The target is the addiction module toxin RelE.

Target sequence: MLKLKTKWFNKWTKKNSVEDETLLAAIDNINNNLGVADLGGGLYKVRTAKTGQGKRGSYRTIVVFKKYEIAVFIYGFSKNEKDNLSNDETKYFKKLAKDLLAIDNEEYQRMIKLEEFINIKV

Starting minibinder sequence: MTKKELLKRAKDLLKEFKEQYRKSKLSGNKAFRKSRKDVLKQIKNLIKFLKNSGDDDEDLGKVKIDIVVLRIYVFAILFGKEEEEEEEEQ

Here is the predicted structure of the unmutated complex.
């Protein structure tokens, strides 16, 4: 299973002190249907803890997910900034999700080599 | 994916970006001007490449990936509140 961050999302994690271990836990939560909202089309909103704060001070992340195949983190926000995605945001996120679910493993490997996607490491 | 399909996707992305950016208040924000200009240039260059390429061009597979990347960048500009918050923290 590929576990990836976009380049933009990777910058967001560094700015917000969100470690790869936290992202791996969020993927596990999607697999277990814990603290997640299914937005449709393979798009999920997932509770994501800020490193060192447990569940308090948590973020929300938007993940393109297909079980056994791929998890791609594309967007993050704190609950203090907004409660939910707008209809316009959801529409655009779903277009991106459709594109990401339609590219194959070779295409993903090329994007990783170009550093447009970054592997989530244990 | 065919050249025709890729060209349609690139043109649609360009049109959507221009329209949404114009409607937003981002056009008056200096932090987004360079990023917008760069992304618009990249989409326009990709459209030019597609118009001048053949249907069997080996690089068409790379164009598919480039469109996906550009959609991520368009999304980050239109909905990336992290840059807006950085300005407020000056």

Every structure and every effect on binding described here was computed rather than measured.

## Round 1: positions 62 and 88

Changing binder Lys62 to Asp and Glu88 to Leu was predicted to be neutral for binding. Lys62 had only grazed target Arg110, whereas the oppositely charged Asp62 formed a salt bridge with it. Leu88 reached target Trp8, where Glu88 had lacked a steady partner. These plausible contacts brought no clear benefit, and the starting design remained the parent.

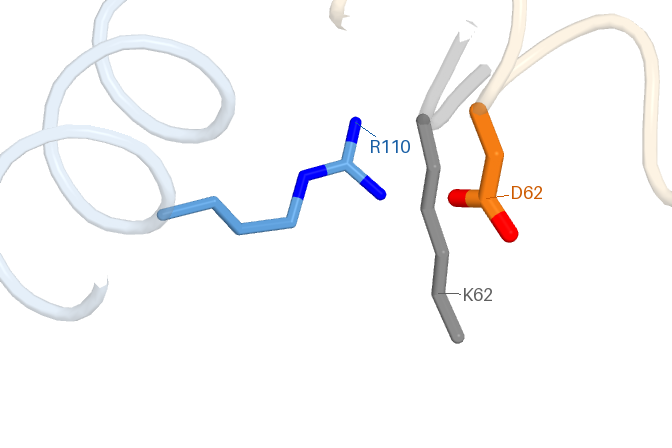
Binder Lys62 to Asp beside target Arg110, with the old side chain gray, the new one orange and the target blue. In every panel, a dashed line is a polar contact in that particular model; the text follows the consensus of the predictions, so the two can differ.

## Round 2: positions 79 and 86

The predicted effect of binder Phe79 to Lys and Glu86 to Lys was weaker binding. Phe79 had rested against target Asp88, Glu89 and Tyr92, with a backbone hydrogen bond to Tyr75. Lys79 formed a salt bridge to target Glu89 but lost the other contacts and approached the like-charged target Lys82, probably a poor trade. Lys86 found no steady partner. The pair was discarded.

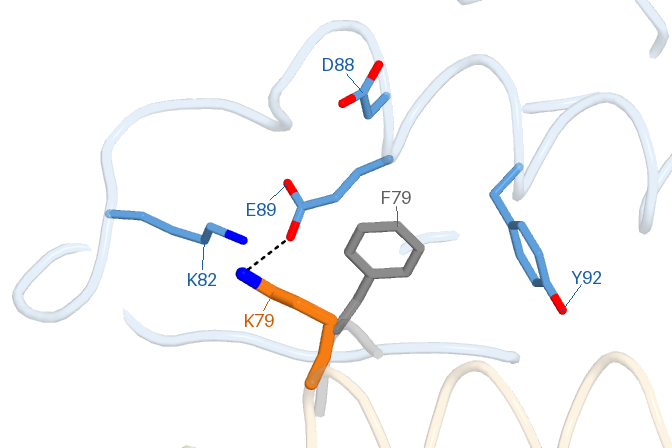
Binder Phe79 to Lys among target Lys82, Asp88, Glu89 and Tyr92.

## Round 3: positions 16 and 62

The variant with binder Glu16 to Phe and Lys62 to Tyr was predicted to bind worse. Phe16 still touched target Tyr92 but could not keep the salt bridge to Lys95. That loss may have outweighed the new contacts of binder Tyr62 with target Arg110 and binder Ile65 with target Ile103. The parent stayed.

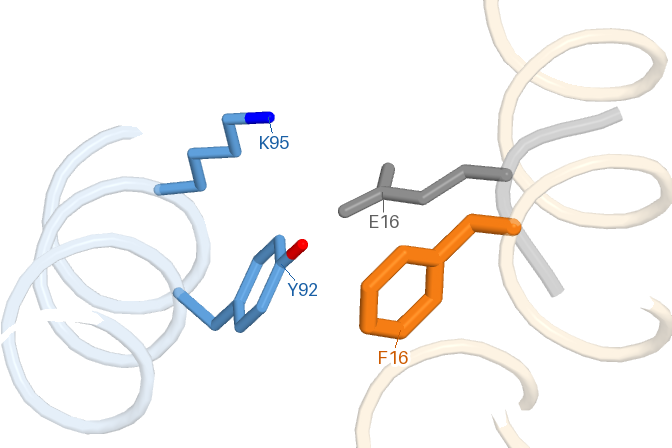
Binder Glu16 to Phe beside target Tyr92 and Lys95.

## Round 4: positions 65 and 75

Introducing Ile65 to His and Phe75 to Leu into the binder gave little shift in predicted binding. Ile65 had lain against target Glu107, Arg110 and Met111, of which His65 kept only Met111. Leu75, still hydrophobic, retained target Phe93 and exchanged Tyr75 for Ile74 and Tyr92. Binder Lys64 lost its salt bridge to target Glu107, without evident net cost. Neither substitution was kept.

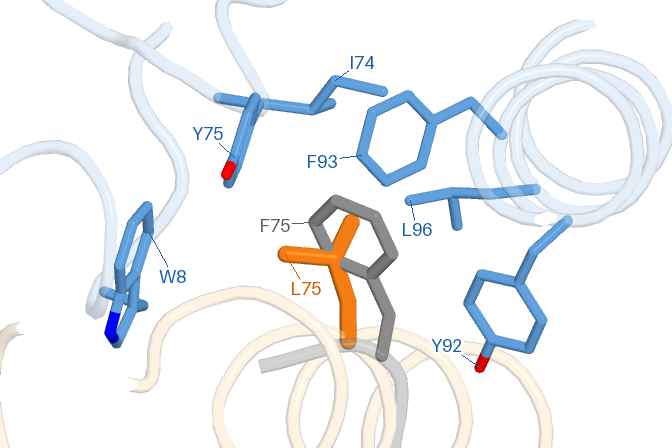
Binder Phe75 to Leu among target Ile74, Tyr75, Tyr92 and Phe93.

## Round 5: positions 65 and 82

Following binder Ile65 to Gln and Glu82 to Leu, computed binding was essentially unaltered. Gln65 stayed against target Glu107 and Met111 and hydrogen-bonded to Arg110, suggesting that this partly charged patch accepted a polar side chain too. Leu82 kept the contact with target Trp8 and added Lys11. The parent was unchanged.

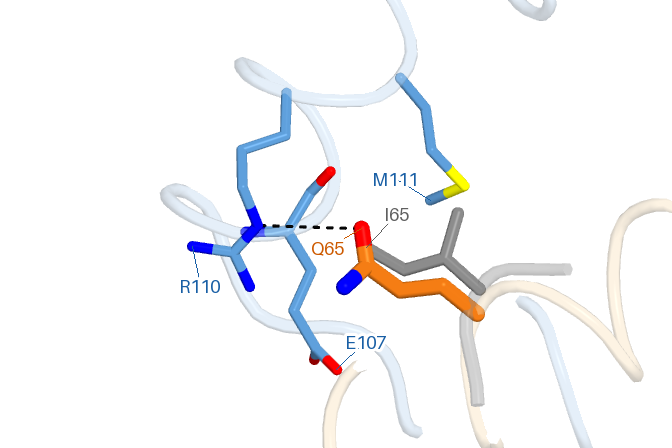
Binder Ile65 to Gln beside target Glu107, Arg110 and Met111.

## Round 6: positions 71 and 79

Changing binder Arg71 to Lys and Phe79 to Leu was predicted to destabilize binding. Lys71 preserved the salt bridge to target Asp99 and gained a backbone hydrogen bond to Tyr92, but lost arginine's packing against Lys95 and Leu96. Leu79 touched target Tyr75, Glu89 and Phe93, giving up Asp88 and Tyr92. Conserving charge and hydrophobicity was apparently not enough, and both substitutions were dropped.

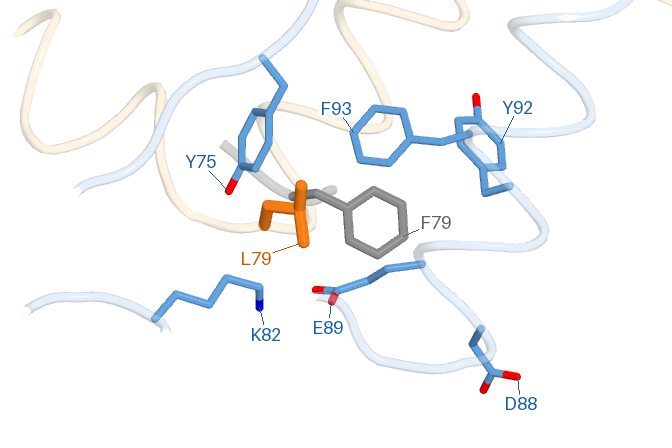
Binder Phe79 to Leu among target Tyr75, Asp88, Glu89, Tyr92 and Phe93.

## Round 7: positions 62 and 73

The expected effect of binder Lys62 to Glu and Tyr73 to His was neither clearly stronger nor weaker binding. His73 reproduced tyrosine's hydrogen bond to target Glu116. Glu62 paired with target Arg110, as Asp62 had, and again that salt bridge came with no evident gain. The parent was retained.

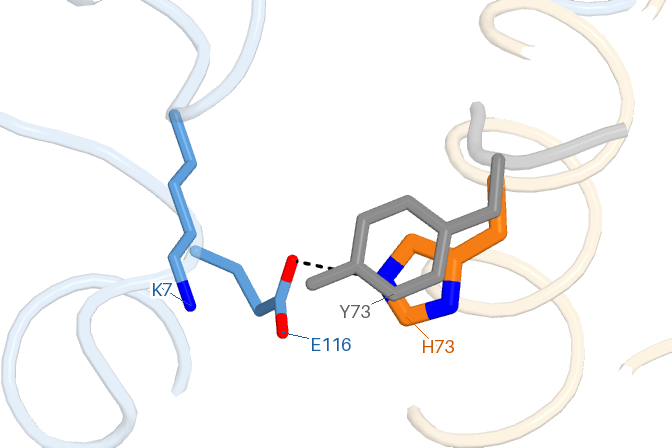
Binder Tyr73 to His near target Lys7 and Glu116.

## Round 8: positions 79 and 82

The variant with binder Phe79 to Val and Glu82 to Gly was predicted to bind about as well. Val79 settled against target Tyr75 and Phe93 in place of phenylalanine's contacts, and Gly82 lost target Trp8. Binder Tyr73 also lost its hydrogen bond to target Glu116. The contacts did not explain why these losses were tolerated. The pair was not carried forward.

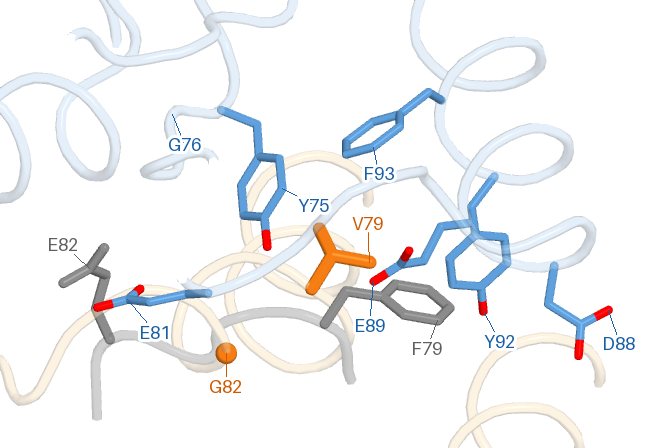
Binder Phe79 to Val and Glu82 to Gly, with target Tyr75, Glu89, Tyr92 and Phe93.

## Round 9: positions 16 and 72

Introducing Glu16 to Trp and Ile72 to Tyr into the binder brought a decline in predicted binding. Trp16, like Phe16, kept target Tyr92 but forfeited the salt bridge to Lys95. Tyr72 hydrogen-bonded to target Thr6 and the backbone of Trp8, while losing isoleucine's hydrophobic contacts with Leu96 and Phe117. Either loss could have been responsible. The parent stayed.

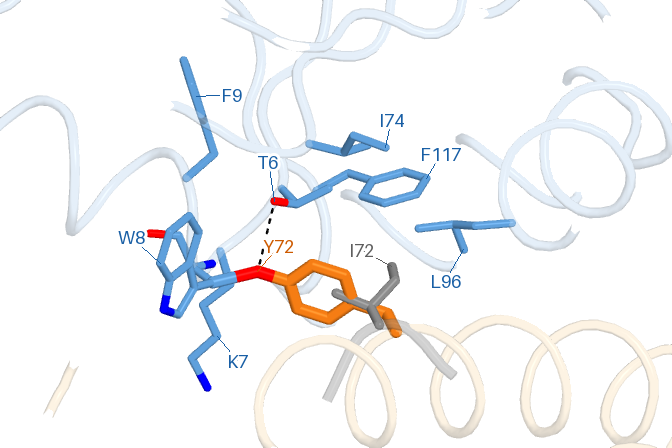
Binder Ile72 to Tyr among target Thr6, Trp8, Leu96 and Phe117.

## Round 10: positions 75 and 79

Following binder Phe75 to Lys and Phe79 to His, predicted binding was greatly reduced. The binder could not be placed reliably, so its new contacts were unknown. The phenylalanines had faced target Tyr75, Tyr92 and Phe93, and burying a charge and a polar ring among these aromatics was probably costly. The variant was rejected.

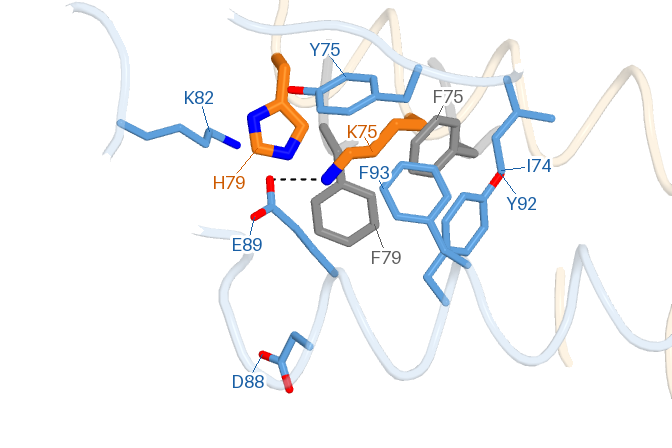
Binder Phe75 to Lys and Phe79 to His, with target Tyr75, Glu89, Tyr92 and Phe93.

## Round 11: positions 76 and 82

Changing binder Ala76 to Val and Glu82 to Arg was computed to be roughly neutral for binding. Val76 touched target Trp8 as alanine had, whereas Arg82 lost contact with that ring. Elsewhere, binder Lys64 came against target Ala102 and Ile103, perhaps compensating. Neither substitution was adopted.

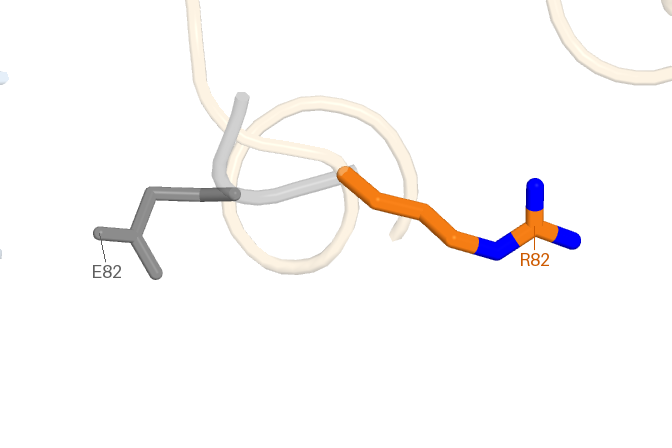
Binder Glu82 to Arg, with the old binder laid onto the new pose and no target residue near enough to draw.

## Round 12: positions 71 and 73

The predicted effect of binder Arg71 to Asn and Tyr73 to Phe was much weaker binding. No trustworthy arrangement of the complex emerged, so only the old contacts offered clues. Short, neutral asparagine could not replace the salt bridge to target Asp99, and phenylalanine lacked a hydroxyl to hydrogen-bond with target Glu116. The parent was retained.

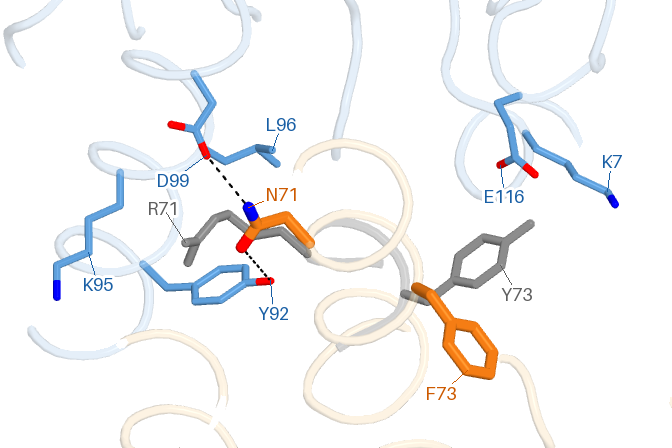
Binder Arg71 to Asn and Tyr73 to Phe, with target Lys95, Leu96, Asp99 and Glu116.

## Round 13: positions 61 and 75

The variant with binder Gly61 to Ser and Phe75 to Gly was predicted to bind better and became the parent. Gly61 had scarcely reached target Arg110, whereas Ser61 hydrogen-bonded to target Glu107. Gly75 gave up the ring's contacts with target Tyr75 and Phe93 but made a backbone hydrogen bond to Tyr92. Binder Lys23 also gained a salt bridge to target Asp88. Removing the bulky ring may have let the helix settle closer, although neither substitution was tested alone.

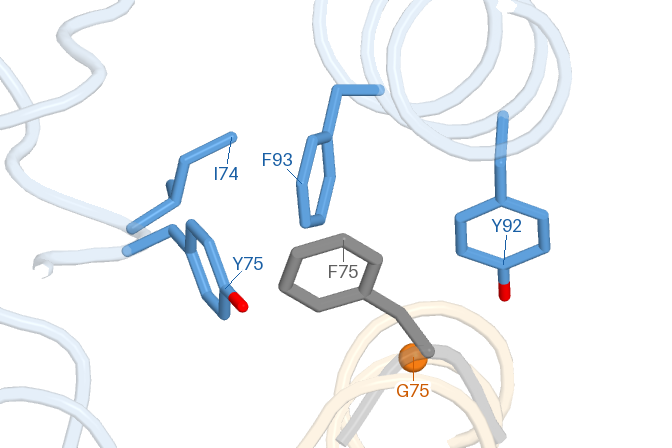
Binder Phe75 to Gly among target Ile74, Tyr75, Tyr92 and Phe93.

## Round 14: positions 20 and 68

Introducing Gln20 to Tyr and Val68 to Thr into this parent improved predicted binding, and both were carried forward. In the parent, Gln20 had leaned on target Asp88; the broader Tyr20 covered both Asp88 and Tyr92. Thr68 kept valine's contacts with target Ile103 and Met111 but no longer pressed against Asp99. Similar in shape but more polar, threonine may have suited this border between hydrophobic and charged surface. Binder Leu13 also reached target Tyr92.

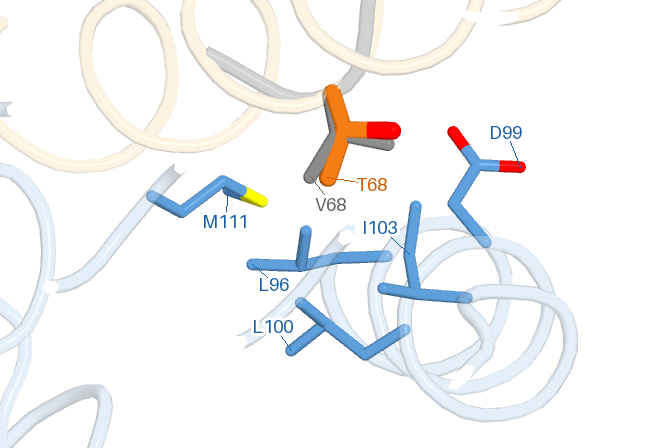
Binder Val68 to Thr among target Asp99, Leu100, Ile103 and Met111.

## Round 15: positions 68 and 76

Following binder Thr68 to Val and Ala76 to Val, predicted binding was reduced. The restored Val68 touched target Ile103 but lost Met111, while position 76 stayed against target Trp8. Val76 had been tolerated in round 11, which pointed toward the loss of threonine as the cause, though the parent and accompanying substitution had differed. The parent kept Thr68 and Ala76.

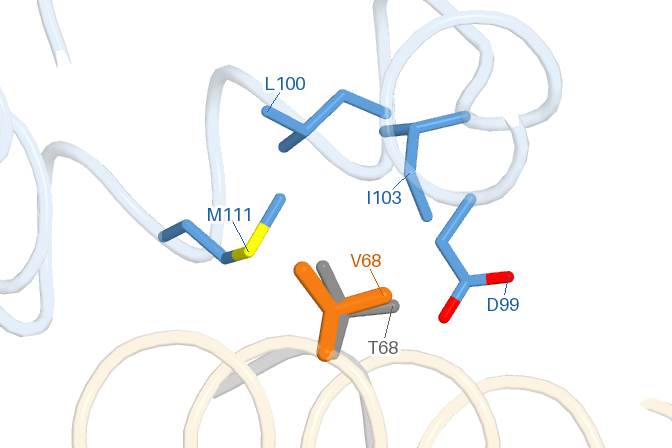
Binder Thr68 to Val beside target Asp99, Leu100, Ile103 and Met111.

## Round 16: positions 16 and 88

Changing binder Glu16 to Asp and Glu88 to Leu was predicted to stabilize binding, and both were kept. The shorter Asp16 preserved the salt bridge to target Lys95 while its packing shifted from Lys95 to Tyr92. Binder Asp12 came against target Lys95, and binder Leu13 left target Tyr92. Position 88 had no lasting contact before or after, so Asp16 seemed the likelier contributor, though it was not isolated.

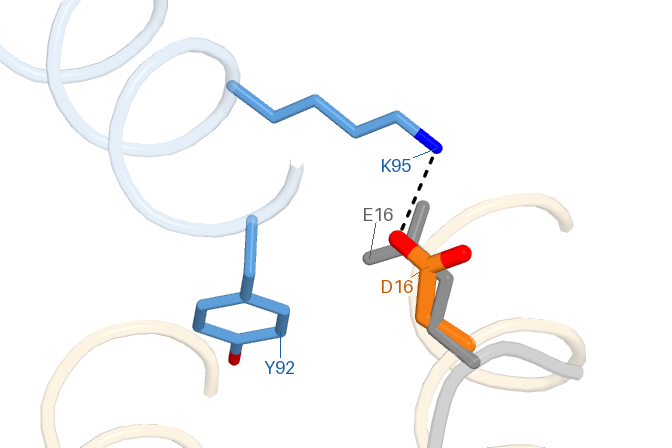
Binder Glu16 to Asp beside target Tyr92 and Lys95.

## What the target wants from a binder

The best design came from round 16 and was predicted to bind far better than the start. It carried Glu16 to Asp, Gln20 to Tyr, Gly61 to Ser, Val68 to Thr, Phe75 to Gly and Glu88 to Leu.

Final sequence: MTKKELLKRAKDLLKDFKEYYRKSKLSGNKAFRKSRKDVLKQIKNLIKFLKNSGDDDEDLSKVKIDITVLRIYVGAILFGKEEEEEELEQ

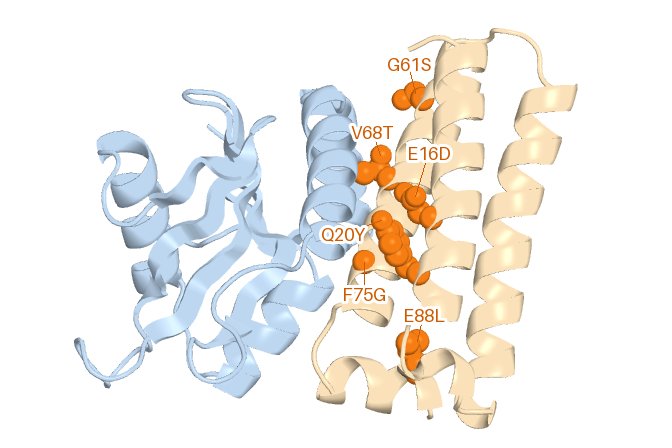
The final complex, with the target pale blue, the binder pale orange and side chains that differ from the start as orange spheres.

The predictions favored an interface built on the binder's third helix, although paired substitutions left each individual preference an inference. At its center, Arg71 paired with target Asp99 while lying along Lys95 and Leu96, and hydrophobic Ile72 met target Leu96 and Phe117. Small residues were favored nearby: Ser61 for hydrogen bonds to target Glu107 and Arg110, Thr68 against target Leu100, Ile103 and Met111, and Gly75 beside target Tyr92. Position 79 suited phenylalanine, though valine was tolerated in one pairing. On the binder's first helix, the predictions favored an acid at 16, preferably aspartate, facing target Lys95, and tyrosine at 20 across target Asp88 and Tyr92.

They disfavored binders with an aromatic residue at 16, a replacement for Arg71, tyrosine at 72, lysine at 75, or lysine, histidine or leucine at 79. Adding a salt bridge from binder position 62 brought no clear predicted gain.